Antibody Fv designs against actinorhodin polyketide synthase

The target is actinorhodin polyketide synthase from Actinomycetes, possibly a single domain of it: MPGSSPFTLDHLRATLRAAAGADDISSLEGAIDDTEFVSLGYDSIALLETTSRIEREWSVSLDEQAMAAASTPRELVALVNAHLSAKTP

The starting Fv, numbered sequentially along each of its heavy (HC) and light (LC) chains, is: VH: EVKLEESGGGLVQPGGSMKLSCAASGFTFSDYFMNWVRQSPEKGLEWVAEIFNKANNYAIYYAESVKERFTILRDDSKSSVYLQMNSLRAEDTGIYYCSRLGYRGGSGSSAGMDVWGAGTTVTVSS VL: DIQMTQSPTSLSASVGETVTITCRTSENMNAVFTWYQQKQGKSPQVLVYNTNNLADGVPSRFSGSGSGTQYSLKINSLQPEDFGTYYCQHRFFYTITFGGGTKLEIK

Modelled complex:
Amino acid sequence: MPGSSPFTLDHLRATLRAAAGADDISSLEGAIDDTEFVSLGYDSIALLETTSRIEREWSVSLDEQAMAAASTPRELVALVNAHLSAKTP
Amino acid sequence: EVKLEESGGGLVQPGGSMKLSCAASGFTFSDYFMNWVRQSPEKGLEWVAEIFNKANNYAIYYAESVKERFTILRDDSKSSVYLQMNSLRAEDTGIYYCSRLGYRGGSGSSAGMDVWGAGTTVTVSS
Amino acid sequence: DIQMTQSPTSLSASVGETVTITCRTSENMNAVFTWYQQKQGKSPQVLVYNTNNLADGVPSRFSGSGSGTQYSLKINSLQPEDFGTYYCQHRFFYTITFGGGTKLEIK
């Protein structure tokens, strides 16, 4: 079994707070898994800031094609973990 | 008064190089993404390059048409962004604008390119 | 690659009329849409950002709308100072694309 470093929803929450001016941090504490990012106040530019930080911190490469499928936190967490699992030691 | 001022344009032969500069004033430059956008009669407005702010480790993105030929750079200590253009082609001819990506509206929202310079003209002609 | 069509390419209307400019995209990408006005001899200025937010100082006769693959800029009660060229911009992550422009002439 691969020794994964799973990226979690809490990791994503921290990154979202860092990427944007956090006017309402409490909006990220609840059940946000299936809420679209635009409904959370995060547009494509804010998501680009978020994914740029994830790419750097987790050593993954996320392109537009991959990110087009990730409109919710659940989908983005899954995308990042898929890329982490694809890396071979 | 927020201001961007481009310089460095002029006439250059195909295959040549040129460096554009953009001096910013009136805002905390290191907080903002900066862009180059060019304009020609044939293509209208065309995005060229973006460099992220300090908080995002100065990440850089290019339009495919200029990738590997152009380099965007910034120097926060001089409140300046630059565009090094190499292997210039006739289709690179145009007015080059420096622009700032604004942050307005709700949390995590952009305000579009809310400040533009007056532009500097680049002519690539033999 | 996203394809964008801005229509009409040119438009002539009288003072007081209402006009609509439209941008259509080949795919729905949950992108950021922004509208710019460029007056002759000047650099562009943002009018409406993120679909429907008016930039500071823009008159309320301008409004934006849209979702998915179609976005529109509406100008109510057209004024003589509104002539110029209008551009939409689509942004998805690090890909930024401008529409071809709409030249608005006032009769």
């Amino acid at each position: 079994m691969p020794g994964s470093s799973p990226f979690t929803l809490d990791h994503l929450r921290a990154t979202l707070r860092a990427a944007a001016g956090a006017d309402d941090i409490s909006s990220l504490e609840g059940a946000i898994d299936d809420t679209e990012f635009v409904s959370l106040g995060y547009d494509s530019i804010a998501l680009l800031e978020t994914t740029s930080r994830i790419e750097r911190e987790w050593s993954v490469s996320l392109d537009e094609q991959a990110m087009a499928a990730a409109s919710t936190p659940r989908e983005l967490v899954a995308l990042v973990n898929a890329h982490l699992s694809a890396k071979t030691p | 008064e927020v201001k961007l001022e481009e310089s460095g344009g002029g006439l250059v032969q195909p295959g040549g190089s040129m460096k554009l500069s953009c001096a910013a004033s009136g805002f905390t430059f290191s907080d903002y993404f900066m862009n180059w956008v060019r304009q020609s009669p044939e293509k209208g407005l065309e995005w060229v390059a973006e460099i992220f702010n300090k908080a995002n480790n100065y990440a850089i993105y290019y339009a495919e048409s200029v990738k590997e030929r152009f380099t965007i750079l910034r120097d926060d200590s001089k409140s300046s962004v630059y565009l090094q253009m190499n292997s210039l082609r006739a289709e690179d001819t145009g007015i080059y604008y420096c622009s700032r990506l604004g942050y307005r509206g709700g949390s995590g929202s952009s305000a579009g390119m809310d400040v533009w310079g007056a532009g500097t003209t680049v002519t690539v002609s033999s | 690659d996203i394809q964008m069509t801005q229509s009409p390419t040119s438009l002539s209307a009288s003072v007081g009329e209402t006009v609509t400019i439209t941008c259509r995209t080949s795919e729905n990408m949950n992108a950021v849409f922004t509208w710019y006005q460029q007056k002759q001899g000047k650099s562009p200025q943002v009018l409406v950002y993120n679909t429907n937010n008016l930039a500071d100082g823009v008159p309320s006769r301008f409004s934006g709308s849209g979702s998915g693959t179609q976005y529109s800029l509406k100008i109510n009660s057209l004024q003589p100072e509104d002539f110029g060229t209008y551009y939409c911009q689509h942004r998805f992550f690090y890909t930024i694309t401008f529409g071809g422009g709409t030249k608005l002439e006032i009769k």

All structures and binding outcomes here are computed predictions, and none comes from an assay.

The first design pairs HC G108K with LC V32I and appears beneficial to predicted binding. In CDR-H3, glycine only grazes the target, whereas lysine packs against target A20, G41 and Y42 and hydrogen-bonds to the backbones of L40 and D43. LC I32 keeps valine's contacts with target D43, S44 and I45. Despite some contacts lost elsewhere, lysine's reach plausibly helps, though neither replacement is isolated. Both enter the incumbent, the best design so far.

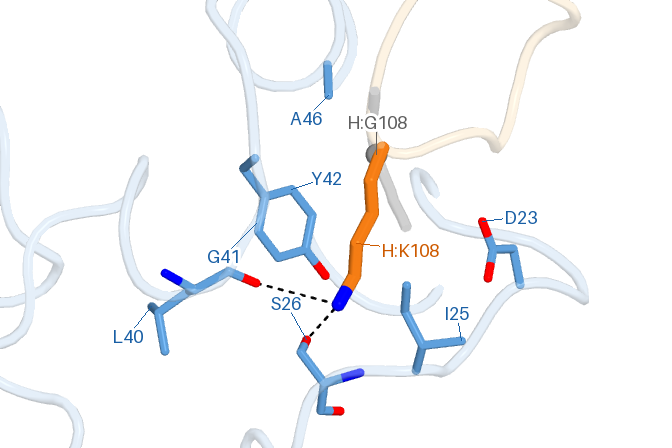
HC G108K near target L40, G41 and Y42, with the old side chain gray, the new one orange and target residues blue. In every panel, a dashed line is a polar contact in that particular model; some don't hold up in repeat predictions, and the text doesn't count them.

If HC G106R and LC F93L are engineered into the incumbent, the target is predicted to find it an essentially unchanged partner. Arginine gives up glycine's backbone hydrogen bonds to target A19, G21 and E49. In CDR-L3, leucine loses target L47 but preserves phenylalanine's other contacts. The incumbent stays.

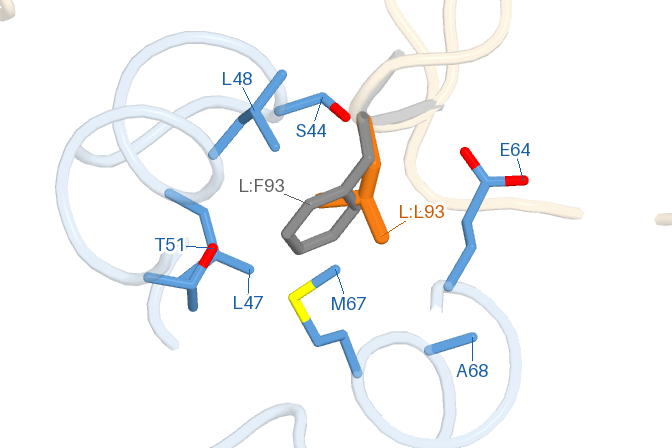
LC F93L among target S44, L47, L48, E64 and M67.

The predicted affinity conferred by HC G106L with HC S107I trails that of the incumbent. Two bulky hydrophobic residues replace small ones beside target A19 and A20, and the model cannot place the complex reliably. Crowding is possible, but arginine's tolerance at HC 106 argues against size there being the whole explanation.

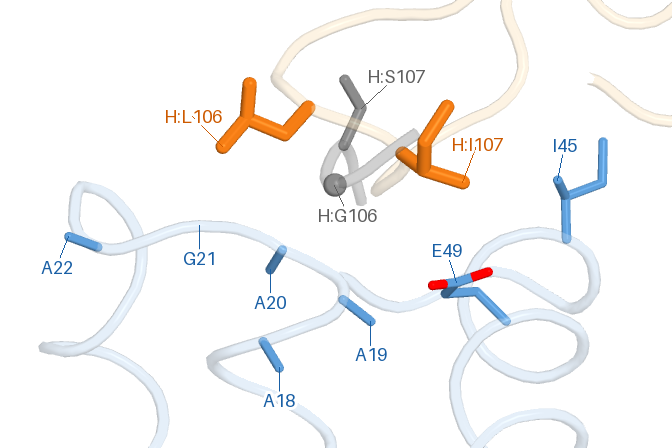
HC G106L and S107I beside target A19, A20 and G21.

With HC F52N and LC I32T, the modelled interaction is largely undisturbed. Asparagine forfeits the aromatic packing on target L48 in CDR-H2. In CDR-L1, threonine trades packing on target S44 and I45 for hydrogen bonds to S44. Gains and losses may cancel, and neither replacement is kept.

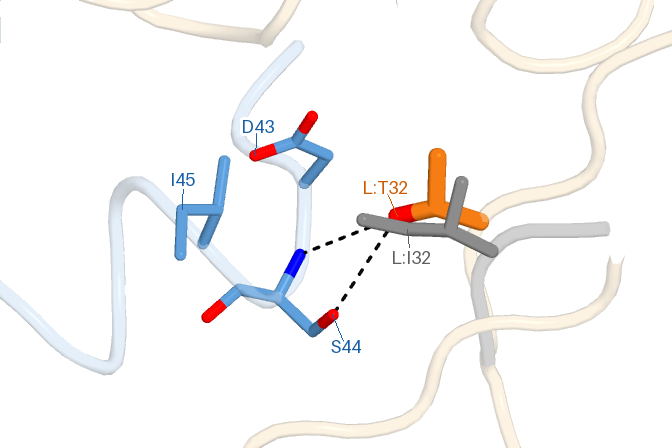
LC I32T against target D43, S44 and I45.

With HC N56L and HC S109G installed, the Fv is expected to prove a roughly equivalent binder. Leucine still rests against target E49 but cannot hydrogen-bond to it as asparagine does, and glycine loses most of serine's contact with target D43. Neither contact seems essential, and the incumbent stands.

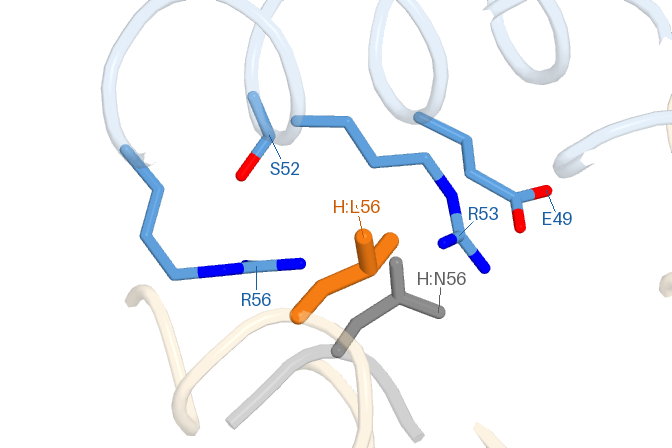
HC N56L near target E49, S52, R53 and R56.

LC R91Y together with LC F92W appears detrimental to predicted binding. In the incumbent, these CDR-L3 residues pack on the target, arginine on I45 and phenylalanine on E64 and A68. The aromatic replacements yield no dependable structure, so the cost cannot be traced to either.

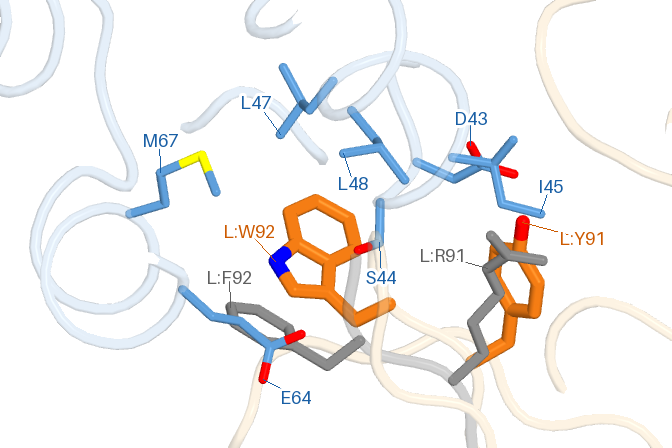
LC R91Y and F92W laid onto the earlier design's pose, near target I45, E64 and M67.

If LC R91N and LC F93H are introduced, the target is expected to find the Fv a much looser partner. Asparagine shortens the side chain that meets target I45, while histidine puts a polar ring where phenylalanine covers target L47, L48 and M67. Either could matter, and the binding geometry is too uncertain to separate them.

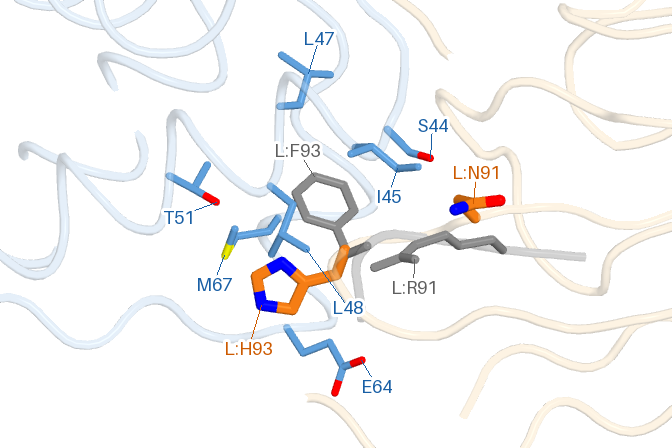
LC R91N and F93H near target I45, L47, L48 and M67.

The computed affinity conferred by LC R91M alone falls below the incumbent's. Methionine is long and flexible and should suit target I45, yet no reliable arrangement emerges. Arginine apparently supplies something beyond a hydrophobic stem.

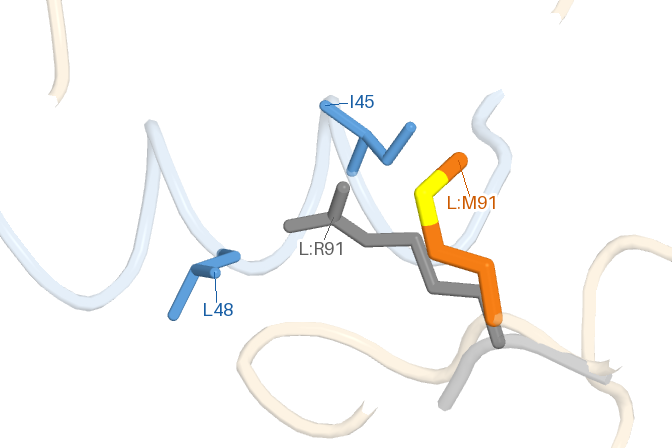
LC R91M laid onto the earlier design's pose, beside target I45 and L48.

Due to LC R91V, the predicted interaction is severely undermined. Short, branched valine lacks both arginine's reach and its charge, and again the complex is unresolved. Packing on target I45 does not by itself explain this sensitivity; arginine might also support the binder's own loops.

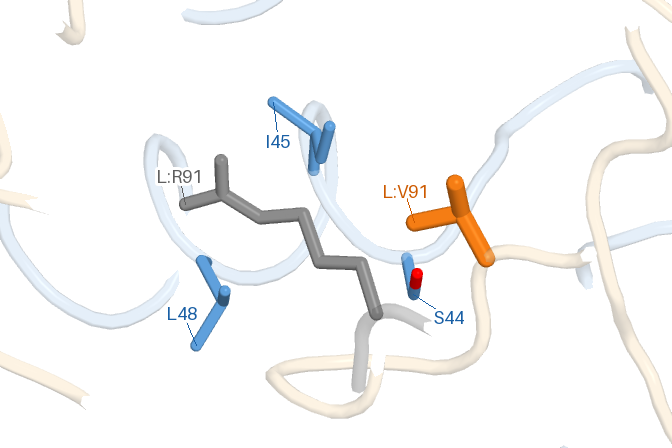
LC R91V near target S44, I45 and L48.

With HC N56Y and LC R91Y installed, the Fv is predicted to prove a far inferior binder. Rings replace the asparagine bonded to target E49 and the arginine on target I45, leaving no trustworthy model. Losing LC R91 is a likely contributor, and the effect of HC N56Y alone is unknown.

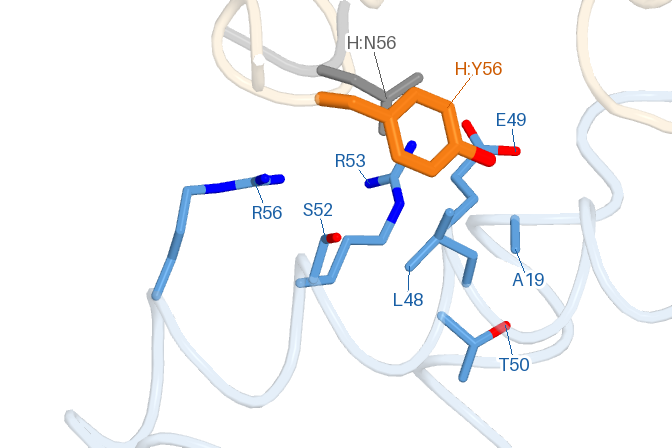
HC N56Y laid onto the earlier design's pose, near target E49, S52 and R53.

HC G105S with HC K108R appears inconsequential for predicted binding. Serine adds a hydrogen bond to target E49, which glycine only brushes. Arginine keeps lysine's contacts and also bonds to target S27 and the D24 backbone. On this exposed surface, the extra bonds may merely replace bonds to water. The incumbent is retained.

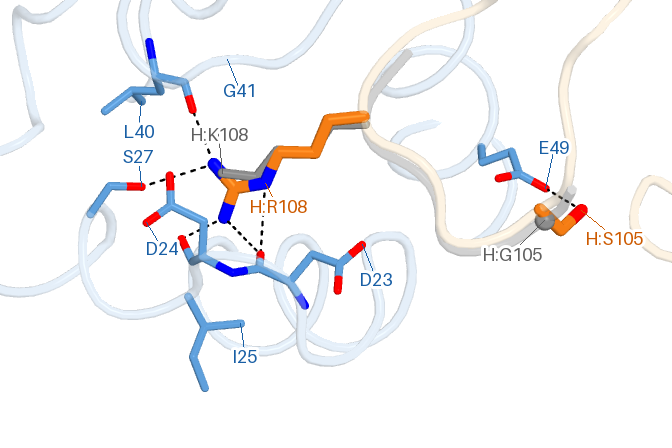
HC G105S and K108R with target D24, S27, L40 and E49.

If HC F33S and HC G106D are built in, the target is predicted to find the Fv a looser partner. Serine removes a CDR-H1 ring that lightly touches target I45, and aspartate brings negative charge where glycine's backbone bonds to target A19, G21 and E49. Repulsion or lost loop support could be responsible, but the model settles on no clear placement.

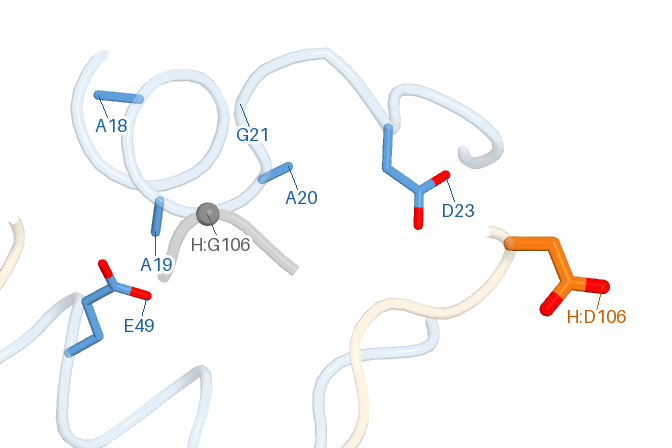
HC G106D laid onto the earlier design's pose, near target A19, G21, D23 and E49.

The predicted affinity conferred by HC N56D with LC F93L exceeds that of the incumbent. Aspartate exchanges asparagine's hydrogen bond to target E49 for a salt bridge with R53, despite lying near E49's like charge. Leucine this time preserves all of phenylalanine's contacts, including target L47. The salt bridge is a plausible source of the gain, though it is not tested alone. Both replacements are carried forward.

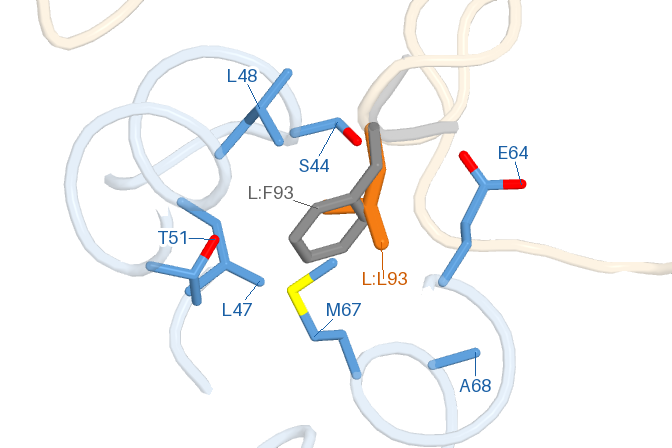
LC F93L against target L47, L48, E64 and M67.

Due to LC Y94R, the modelled interaction is reinforced. Like tyrosine, arginine packs on target L48 and E64 and bonds to E64 through its backbone, while HC A55 and LC T95 lose backbone hydrogen bonds. These contacts do not explain the gain, but a positive charge probably suits the acidic surroundings of target D63 and E64. This design becomes the incumbent.

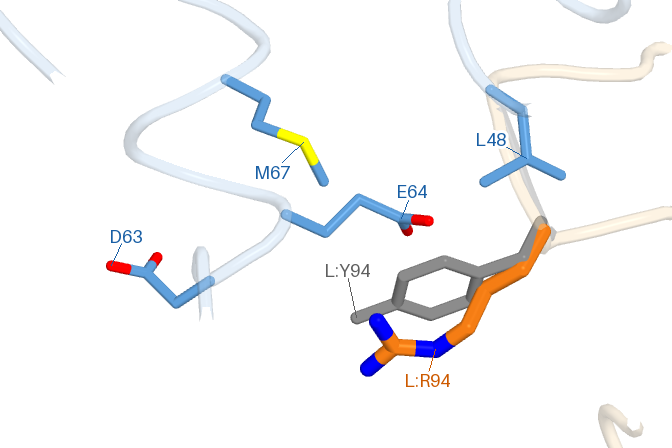
LC Y94R beside target L48, D63, E64 and M67.

With HC N57D and HC L101N installed, the Fv is expected to prove a superior binder. Aspartate keeps asparagine's packing on target R56 and offers a complementary charge, although no salt bridge forms there. HC N101 gives up most of leucine's contact with target I45, and LC R94 gains a salt bridge to target E55. Electrostatics may account for the improvement, but the credit cannot be divided. Both replacements are kept.

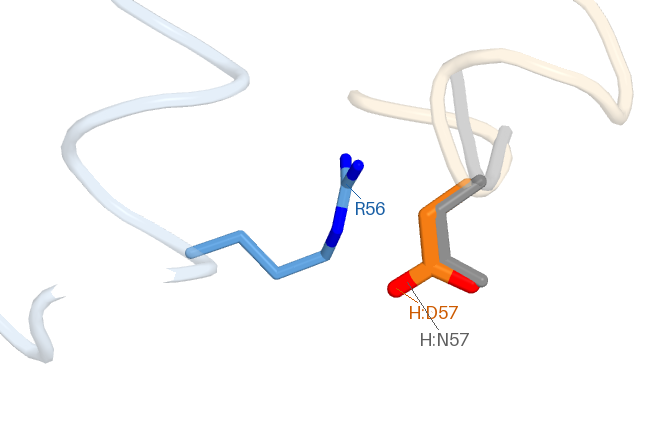
HC N57D beside target R56.

HC N101E with LC F92L appears strongly detrimental to predicted binding. Glutamate restores packing on target I45 but places a charge against that hydrophobic side chain. Leucine touches target E64 as well as the A68 that phenylalanine covers. Elsewhere, the hydrogen bonds from HC G106 to target A19 and from LC L93 to target S44 disappear.

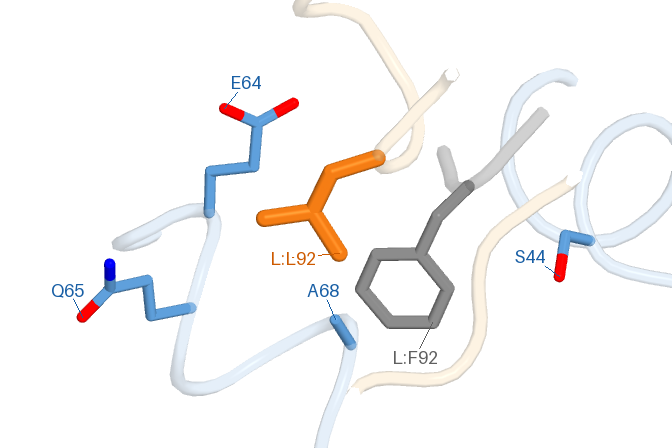
LC F92L near target S44, E64, Q65 and A68.

If LC F92L is engineered in alone, the target is still expected to find the Fv a looser partner. Leucine again meets target E64 and A68, and new polar contacts form, including a salt bridge from HC D57 to target R56. However, HC G106 loses target A19 and LC R94 loses target L48. The ring may help seat the loops, and the milder decline suggests that HC N101E adds to the previous design's loss. The incumbent stays.

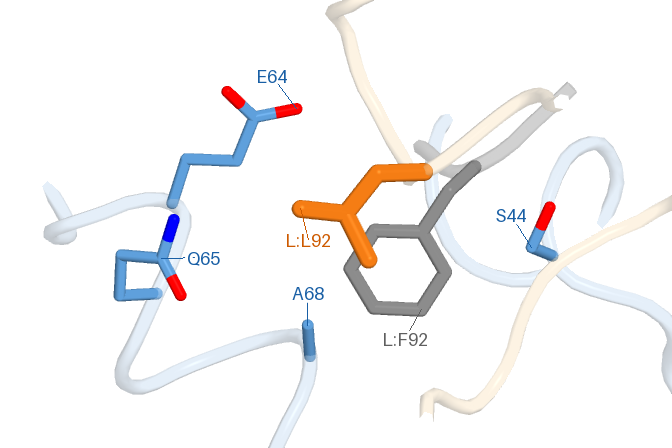
LC F92L as a single replacement, with target S44, E64, Q65 and A68.

The best design overall carries HC N56D, N57D, L101N and G108K with LC V32I, F93L and Y94R. It is predicted to bind far better than the starting Fv, with moderate confidence in the modelled interface.

Its sequence is: VH: EVKLEESGGGLVQPGGSMKLSCAASGFTFSDYFMNWVRQSPEKGLEWVAEIFNKADDYAIYYAESVKERFTILRDDSKSSVYLQMNSLRAEDTGIYYCSRNGYRGGSKSSAGMDVWGAGTTVTVSS VL: DIQMTQSPTSLSASVGETVTITCRTSENMNAIFTWYQQKQGKSPQVLVYNTNNLADGVPSRFSGSGSGTQYSLKINSLQPEDFGTYYCQHRFLRTITFGGGTKLEIK

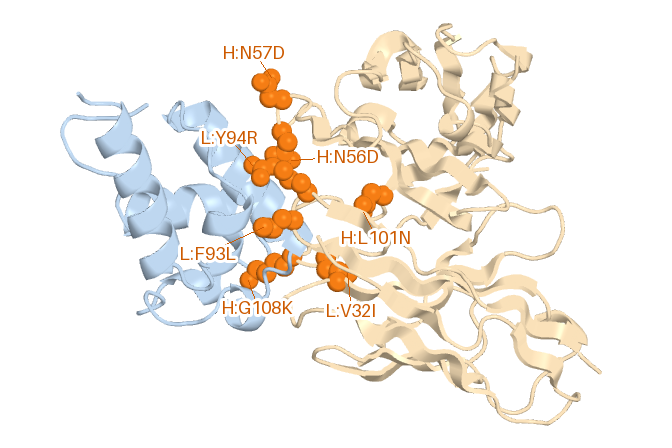
The whole final complex, with the target pale blue, the binder pale orange and side chains that differ from the start as orange spheres.

The predictions favor a binder that covers the target's hydrophobic patch at I45, L47, L48, M67 and A68 and matches the charges around it. CDR-L3 carries much of this, with arginine at LC 91, phenylalanine at LC 92, leucine or phenylalanine at LC 93, and arginine at LC 94 facing target E55 and E64. On the heavy chain, they favor aspartates at HC 56 and 57 opposite target R53 and R56, and a long basic side chain at HC 108 reaching the L40 to Y42 segment, although these preferences come from paired replacements.

Above all, the predictions argue against replacing LC R91, since every design that does so fares worse. They also disfavor leucine at LC 92 and, less certainly, glutamate at HC 101. Glycine remains the cautious choice at HC 106, where arginine is tolerated but designs containing leucine or aspartate decline. Added hydrogen bonds alone are a poor guide to predicted binding on this target.